An arginine stands out in the target site examined here, at the end of a short glycine-proline-valine-arginine loop that follows a helix bearing glutamates and leucines. The target was a putative 3-methyladenine DNA glycosylase from Actinomycetota, or possibly one domain of it, and the binder was a 69-residue helical minibinder. All structures and outcomes came from computational prediction, and none was measured.

Target sequence: MPEPLDLSRSALEVAPDLLGAVLLHRTDEGIVGVRLTEVEAYLGLGEDPGSHAHRRRSPRNAPMFGEPGTVYAYFSYGMHTCVNLVCSPAGTASAVLLRAGEVVVGEELALLRRGPVRPRDLARGPARLAKALGVTLAESGDPMALSFELLPRESPVPIESSARTGVSGEGGDAAFPWRFSIPGDPSVSPYRRAVARRRPDAGGGQPAR

Starting binder: MTREEILDEIDLAEQVRDMLERTLRRLRRKSRETGGRDPDVNSDIDWIEAKLERLYAELAELYAELARQ

Predicted starting complex, target first:
């Protein structure tokens, strides 16, 4: 009897409500469902120095400005798909990055995709979660309803907020405690400090990308 | 279940079985190399053995259902 999740709110409001929710993804190979245990919120223009959409709208980040419930998927570090759910009314960029969870539907398909890892490691990290679910870049920009279903949590869960993991620059600071997790859940990924990037000059605090 | 659905489930279960059997052989070798003292390896062996036992039972049921078609 859980209430439907309203994704038209800011990602900061949506993200804590996603903890304990089950995201189902249907592919030609079958269905995998992940109970979400770690997510991060990202905001947009001028609001979030850690966001892809901080400075401007671009073709690569355009899905962040779309309708709530749009899938925004992208390559991270040129190798791994990461998945976001777009929040806020169209035209306002905010999104929730899905970082980790427990596979609760379709474990065998998830195992085949991920290889023979312990169940707790199937979706323990954003790339692992995307791979377990079978999400592809071709789905970026699509409405969730085409192939996803989001089942709200049935009962409250404990929630911890903390600095975002792997975010360079001030967006990864404690001033932006927009990583949300279920404390003590074994599927939550470890915190990792962003690796400092070599800078083009000595003057800026902005890391090179 | 339709015949096609049974065959699809058999194919998935067999691929998972084969993967887990290969992994179990590797982990048993690793366990011998560490004298049985690595608790992570032991835990991996235990869950794979339990999963394989369930998977063998599942396959037997699917093969029987296929034969009734």
């Amino acid at each position: 009897m859980p209430e439907p999740l309203d994704l038209s709110r800011s990602a900061l409001e949506v993200a804590p409500d996603l903890l304990g929710a089950v995201l189902l993804h249907r592919t030609d190979e079958g269905i995998v469902g992940v109970r979400l245990t770690e997510v991060e919120a990202y905001l947009g223009l001028g609001e979030d120095p850690g966001s892809h959409a901080h400075r401007r709208r671009s073709p690569r980040n355009a899905p962040m400005f779309g309708e709530p419930g749009t899938v925004y998927a992208y390559f991270s570090y040129g190798m791994h798909t990461c998945v976001n759910l777009v929040c806020s009314p169209a035209g306002t960029a905010s999104a929730v990055l899905l970082r980790a969870g427990e596979v609760v539907v379709g474990e065998e398909l998830a195992l085949l995709r991920r290889g023979p890892v312990r169940p707790r490691d199937l979706a323990r990290g954003p790339a692992r979660l995307a791979k377990a679910l079978g999400v592809t870049l071709a789905e970026s920009g699509d409405p969730m309803a085409l192939s996803f279903e989001l089942l709200p949590r049935e009962s409250p869960v404990p929630i911890e907020s903390s600095a975002r993991t792997g975010v360079s620059g001030e967006g990864g600071d404690a001033a932006f405690p927009w990583r949300f997790s279920i404390p003590g859940d074994p599927s939550v990924s470890p915190y990792r400090r962003a690796v400092a990037r070599r800078r083009p000059d000595a003057g800026g605090g902005q890391p090179a990308r | 279940m339709t015949r096609e659905e049974i065959l699809d489930e058999i194919d998935l279960a067999e691929q998972v079985r084969d993967m887990l059997e290969r992994t179990l052989r590797r982990l048993r070798r690793k366990s011998r190399e560490t004298g049985g003292r690595d608790p992570d390896v032991n835990s991996d062996i235990d869950w794979i053995e339990a999963k394989l036992e369930r998977l063998y039972a599942e396959l037997a049921e699917l093969y029987a259902e296929l034969a009734r078609q």

In the starting model, L12, Q15 and V16 on the binder's first helix lay against the target helix at E108, L109 and L112. Binder M19 covered target L111, G115 and P116, and binder T23 also met P116. On the second helix, W47 lay along target residues P116 to P119, D44 paired with target R118, and K51 and E58 sat near target E108. Edits always refer to the binder.

Trial 1 made S43->E on the second helix, where the serine had no lasting contact with the target. The model suggested that the edit enhanced recognition of the target, and it was carried forward. E43 rested against target R118 and formed a salt bridge with it, probably because glutamate has the reach and negative charge that serine lacks.

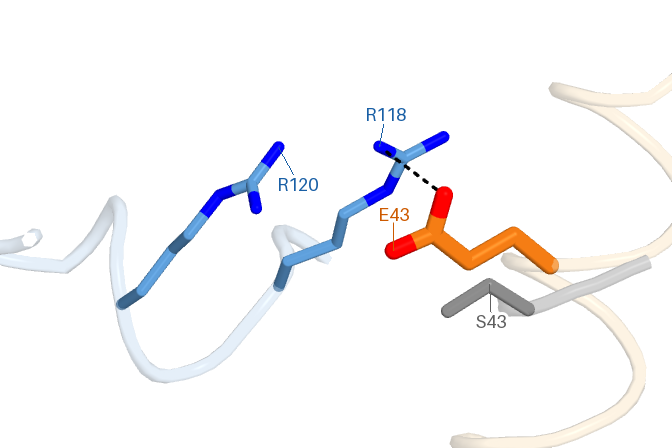
S43->E near target R118 and R120, with the old side chain in gray, the new one in orange and target residues in blue. Each close-up shows one of several predicted models, with close polar atoms joined by dashes; the discussion ignores those that don't recur across predictions.

Trial 2 combined L12->R + Q15->R on the first helix, where L12 touched target E108 and Q15 touched target L112. Calculations indicated that the pair strongly disfavored complex formation relative to the best design so far, and it was dropped. The binder could not be placed reliably. Long, charged side chains may suit this leucine-rich surface poorly, although the edits were not separated.

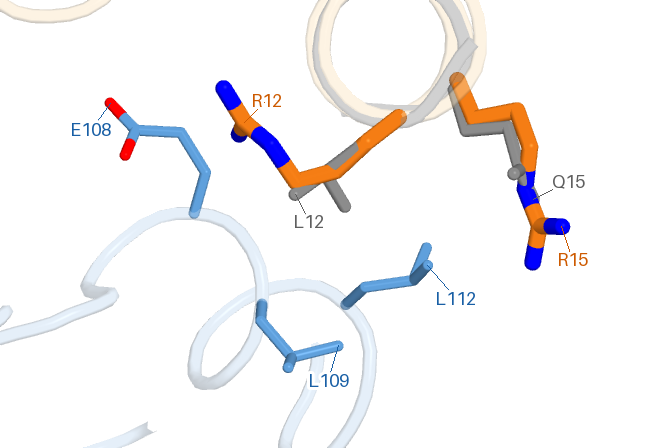
L12->R + Q15->R overlaid on the earlier design's pose, with target E108, L109 and L112.

Trial 3 made L20->G + L55->H. L20, on the first helix, lay against target P116, while L55, on the second, only grazed target E108. Under these edits, predicted affinity fell sharply, and neither was kept. No dependable bound structure emerged. Glycine removes a nonpolar side chain and tends to loosen a helix, and histidine might disturb packing between the helices, so either could have contributed.

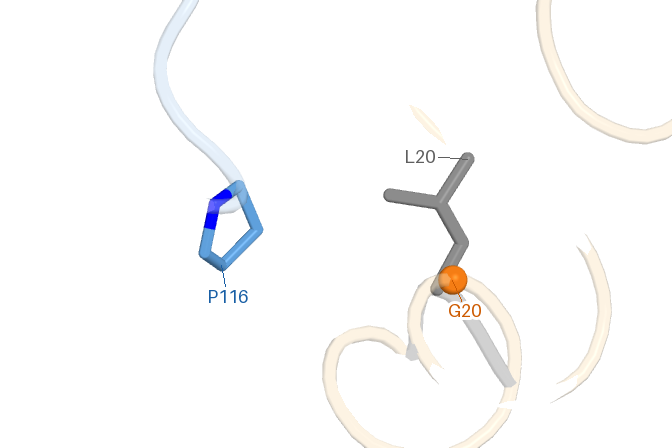
L20->G overlaid on the earlier design's pose, with target P116.

Trial 4 tested L12->N + W47->V. L12 touched target E108, and W47 spread across target L111, P116, V117, R118 and P119. The variant was predicted to bind far less strongly than the best design so far and was set aside. Its position on the target was uncertain. Valine could hardly cover the surface spanned by a tryptophan ring, but the polar residue at position 12 may also have mattered.

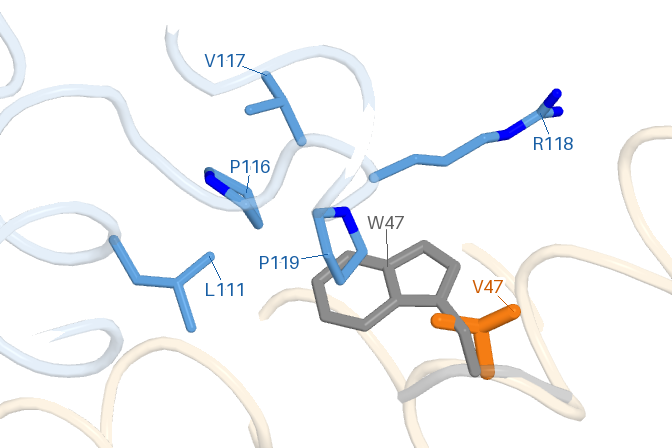
W47->V overlaid on the earlier design's pose, with target L111, P116, V117, R118 and P119.

Trial 5 made E58->K on the second helix, replacing a glutamate that sat close to the like charge of target E108. The model suggested improved recognition of the target, and K58 joined E43 in the best design so far. The lysine formed a salt bridge with E108, so the gain probably came from turning a repulsion into an attraction.

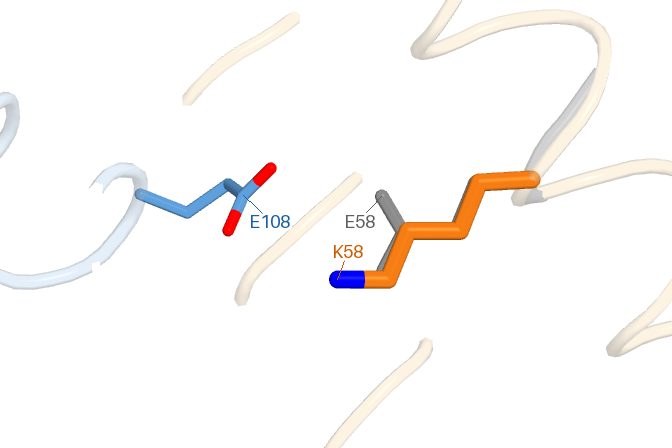
E58->K beside target E108.

Trial 6 made K51->F on the second helix, where the lysine leaned on target E108 and formed salt bridges with both E107 and E108. Calculations indicated that the edit favored complex formation, and it was retained. The phenylalanine ring lay against target E107, E108 and L111, and binder K58 now also packed against E108. Covering the leucine and the nonpolar stems of the glutamates was apparently worth more than the lost salt bridges, which often contribute little when exposed to water.

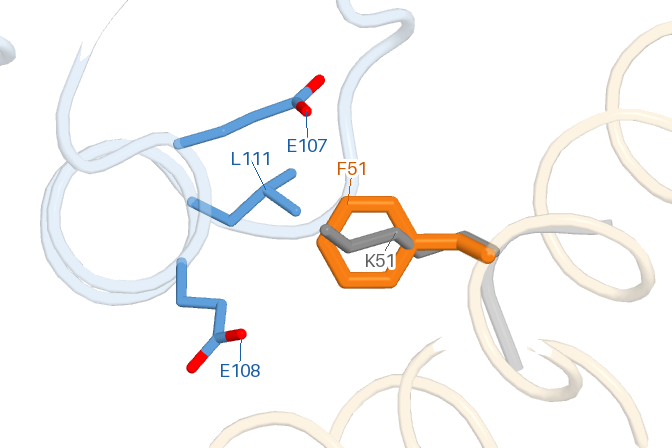
K51->F with target E107, E108 and L111.

Trial 7 combined D44->T + F51->V. D44 had a salt bridge to target R118, and F51 covered target E107, E108 and L111. Computed affinity moved steeply downward, and the pair was rejected. T44 made no stable contact, and V51 touched target P119 instead. Binder D40 lost the salt bridge and backbone hydrogen bond it had by then made with R118, and binder W47 left L111. New contacts from binder V16 to L111 and binder R54 to E107 evidently did not compensate. The interface seemed to have shifted, through either edit or both.

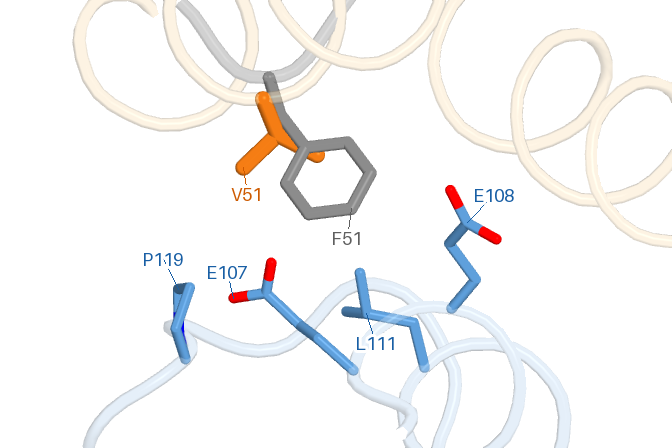
F51->V with target E107, E108, L111 and P119.

Trial 8 made T23->E on the first helix, where the threonine rested on target P116. The variant was expected to bind about as strongly as the best design so far, and T23 stayed. E23 touched the same proline and found no charged partner, which suggested some tolerance at this position.

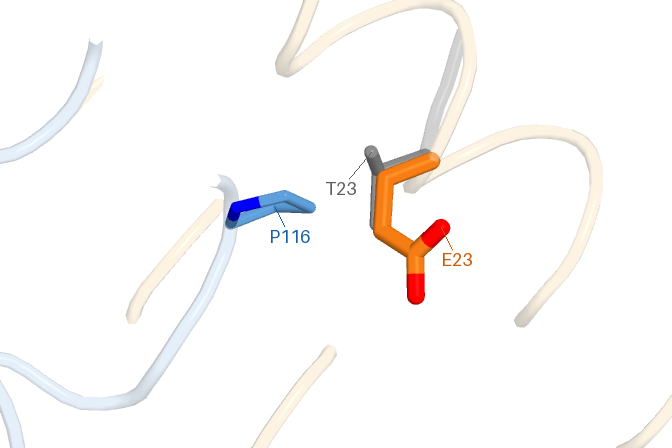
T23->E beside target P116.

Trial 9 made D44->H alone, replacing the aspartate paired with target R118. The model suggested that this hindered recognition, and D44 was kept. H44 formed a hydrogen bond to the backbone of target P116, but the salt bridge was gone. Binder D40 also lost its bonds to R118, and binder E43 no longer packed against it. The aspartate probably helped hold the arginine where the neighboring acids could reach it.

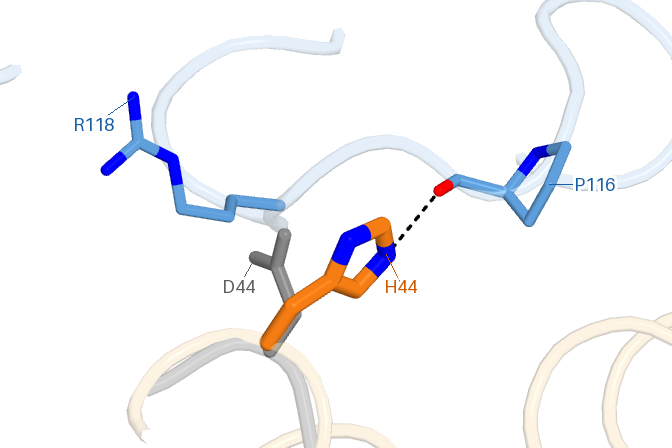
D44->H with target P116 and R118.

Trial 10 tested L12->P + Q15->I. At this stage L12 touched target E108, L109 and L112, and Q15 touched L112. According to the calculations, the pair heavily disfavored complex formation, and it was discarded. No reliable binding mode was found. Proline lacks the backbone NH that a helix uses for hydrogen bonding and may have distorted the first helix, though a contribution from I15 could not be excluded.

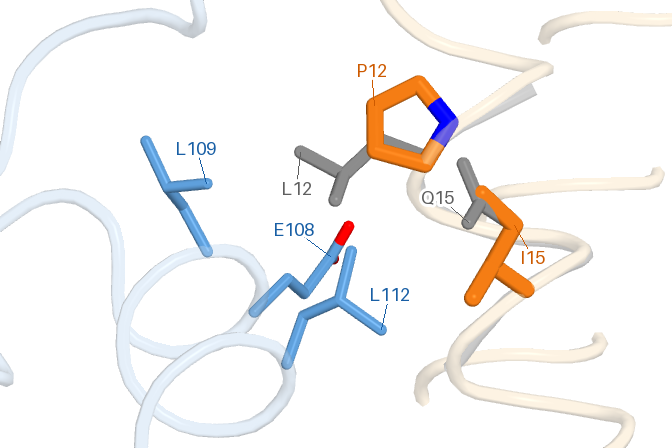
L12->P + Q15->I overlaid on the earlier design's pose, with target E108, L109 and L112.

Trial 11 made E43->Q, where the glutamate lay against target R118 and formed a salt bridge with it. Under this edit, modelled affinity moved downward, so E43 remained. Glutamine still lay against R118 but offered a hydrogen bond in place of the salt bridge. Because the side chains are nearly the same shape, the comparison pointed to the value of the negative charge.

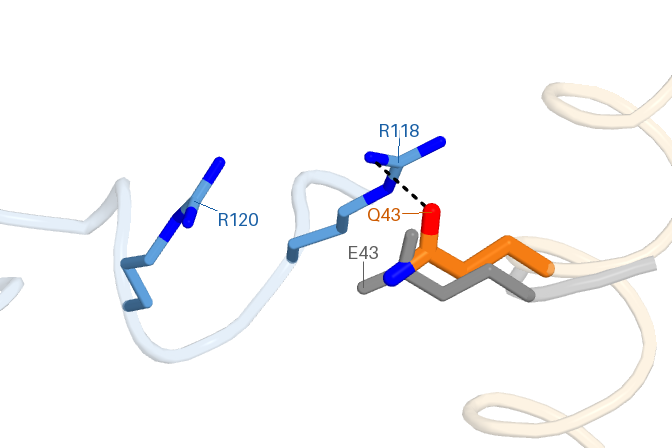
E43->Q with target R118 and R120.

Trial 12 made L12->H alone, at the leucine touching target E108, L109 and L112. The variant was predicted to bind much more weakly than the best design so far and was not adopted. The model could not settle on a placement for it. A change at position 12 was thus sufficient for a large loss, probably because this patch needs a nonpolar side chain on a regular helix. That reading also fitted the paired edits containing arginine, asparagine or proline there.

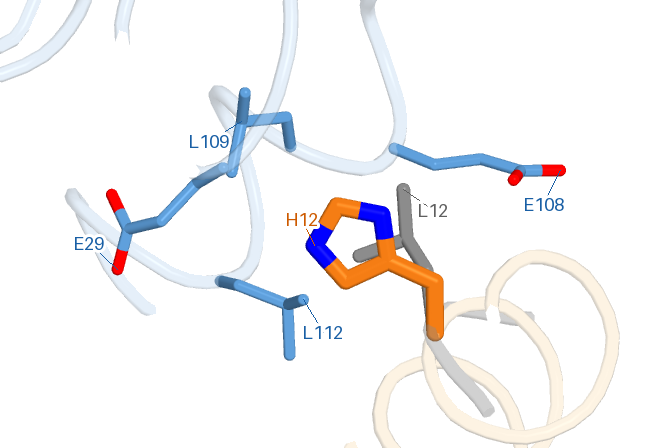
L12->H with target E29, E108, L109 and L112.

Trial 13 combined D8->A + E61->A, on the first and second helices respectively, where neither residue touched the target consistently. The model suggested that the pair enhanced recognition, and both edits were carried forward. The alanines made no steady contact either, so contacts did not explain the gain. Greater helix stability or less negative charge near the target's glutamates was possible, and neither edit could be credited alone.

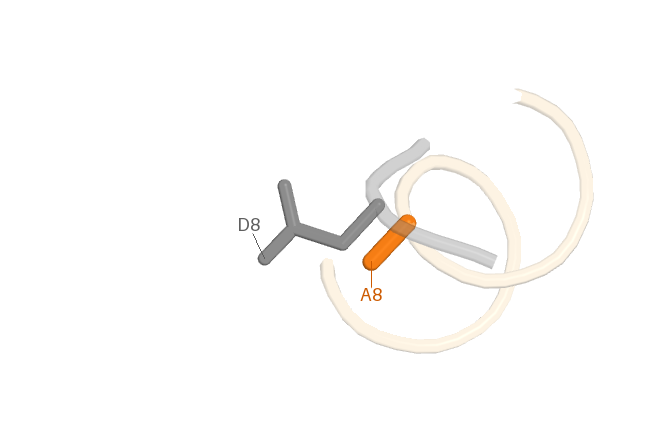
D8->A, with no target residue near enough to be drawn.

Trial 14 made F51->H, replacing the ring that covered target E107, E108 and L111. Calculations indicated that the edit disfavored complex formation, and F51 was retained. Histidine kept only the contact with L111, and binder K58 no longer packed against E108. The smaller, more polar ring probably filled this surface less well.

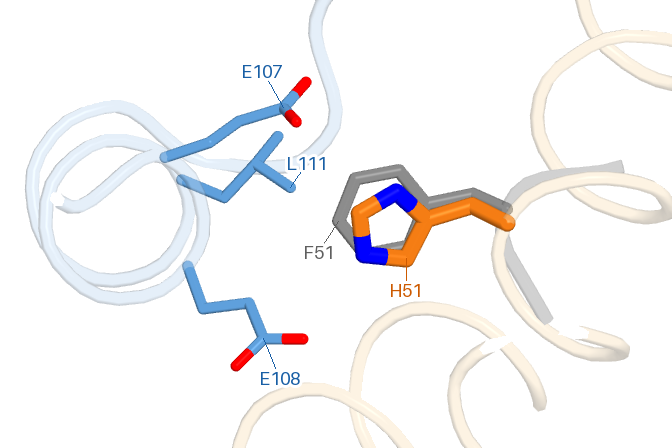
F51->H with target E107, E108 and L111.

Trial 15 tested L12->N + V16->Y on the first helix, where L12 touched target E108 and L109 and V16 touched E108. Predicted affinity dropped far below that of the best design so far, which stood unchanged. No trustworthy complex was obtained. The result agreed with a need for a nonpolar residue at position 12. The bulky tyrosine might also have crowded the target helix, but its effect was not isolated.

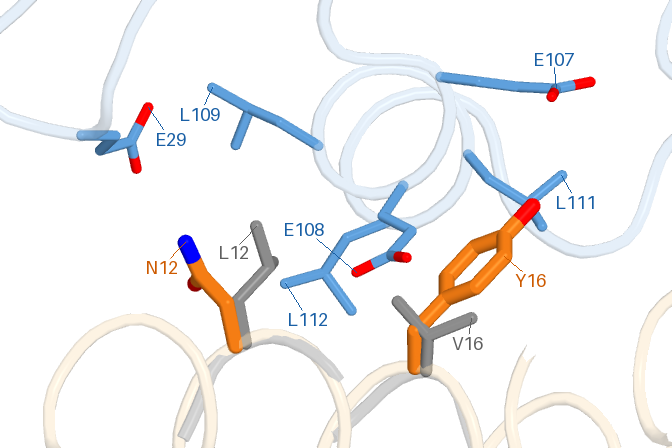
L12->N + V16->Y overlaid on the earlier design's pose, with target E29, E107, E108, L109, L111 and L112.

Trial 16 made E43->W + F51->Y. E43 rested on target R118 and by now formed salt bridges with R118 and R120, while F51 covered target E107, E108 and L111. The variant was computed to bind far less strongly than the best design so far and was dropped. W43 touched R118 without any charge pairing, and Y51 touched L111 and formed a hydrogen bond with E107. Binder D40 lost its backbone hydrogen bond with R118, and binder W47 lost contact with L111. The missing charge probably hurt, as it had with glutamine, while the tyrosine's share remained unknown.

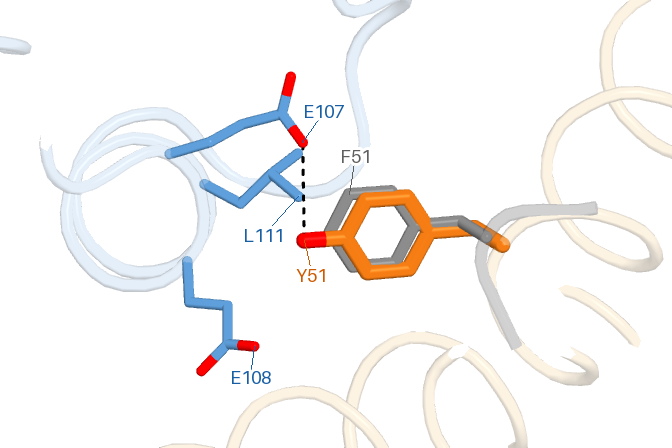
F51->Y with target E107, E108 and L111.

Trial 17 made M19->V on the first helix, where methionine stretched across target L111, G115 and P116. The model suggested poorer recognition of the target, and M19 was kept. Valine reached only P116, although binder V16 gained a contact with target L112. A short, branched side chain apparently could not span the target's helix and loop as the long, flexible methionine did.

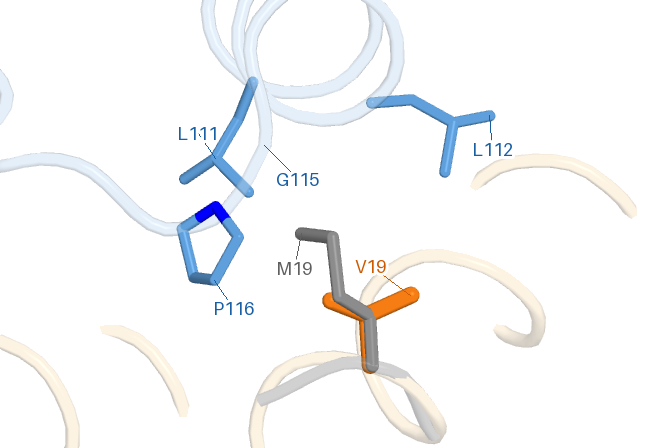
M19->V with target L111, L112, G115 and P116.

Trial 18 made F51->I, again at the ring lying on target E107, E108 and L111. Calculations indicated less favorable complex formation, and the edit was not kept. Isoleucine only brushed target L111 and P119, and a new salt bridge from binder R54 to E107 did not make up the difference. Nonpolar character alone thus seemed insufficient without the reach and flat face of phenylalanine.

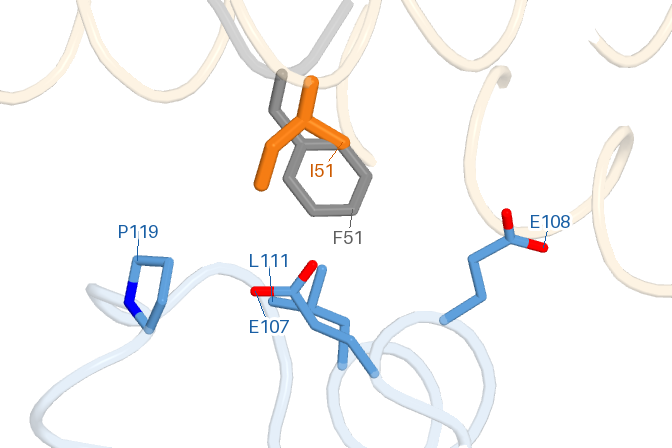
F51->I with target E107, E108, L111 and P119.

The best design overall came from trial 13 and carried D8->A + S43->E + K51->F + E58->K + E61->A. Its predicted binding was far better than that of the starting binder, and its interface was modelled with confidence.

Final binder: MTREEILAEIDLAEQVRDMLERTLRRLRRKSRETGGRDPDVNEDIDWIEAFLERLYAKLAALYAELARQ

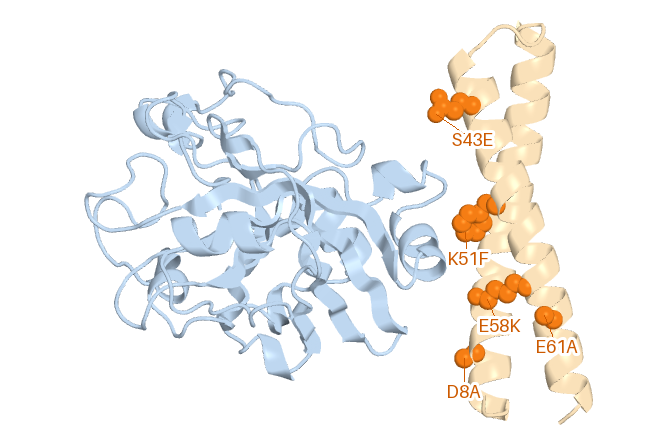
The whole final complex, with the target in pale blue, the binder in pale orange and the side chains that differ from the start as orange spheres.

The predictions favored a binder with a nonpolar center and complementary charges on either side. Around target R118 they favored the acids D40, E43 and D44, with E43 also reaching target R120. Near target E108 they favored lysine over glutamate at binder position 58. The main packing came from leucine at 12 against the target helix, a long methionine at 19 between helix and loop, tryptophan at 47 along the loop, and phenylalanine at 51 over target E107, E108 and L111. Binder Q15, V16, L20 and L55 completed this surface, although they, like W47, were only ever changed in pairs. Position 23 accepted threonine or glutamate, and alanines at 8 and 61 were favored together. The predictions argued against polar residues or proline at 12, a short side chain at 19, loss of the negative charge at 43 or 44, and smaller or more polar replacements for phenylalanine at 51.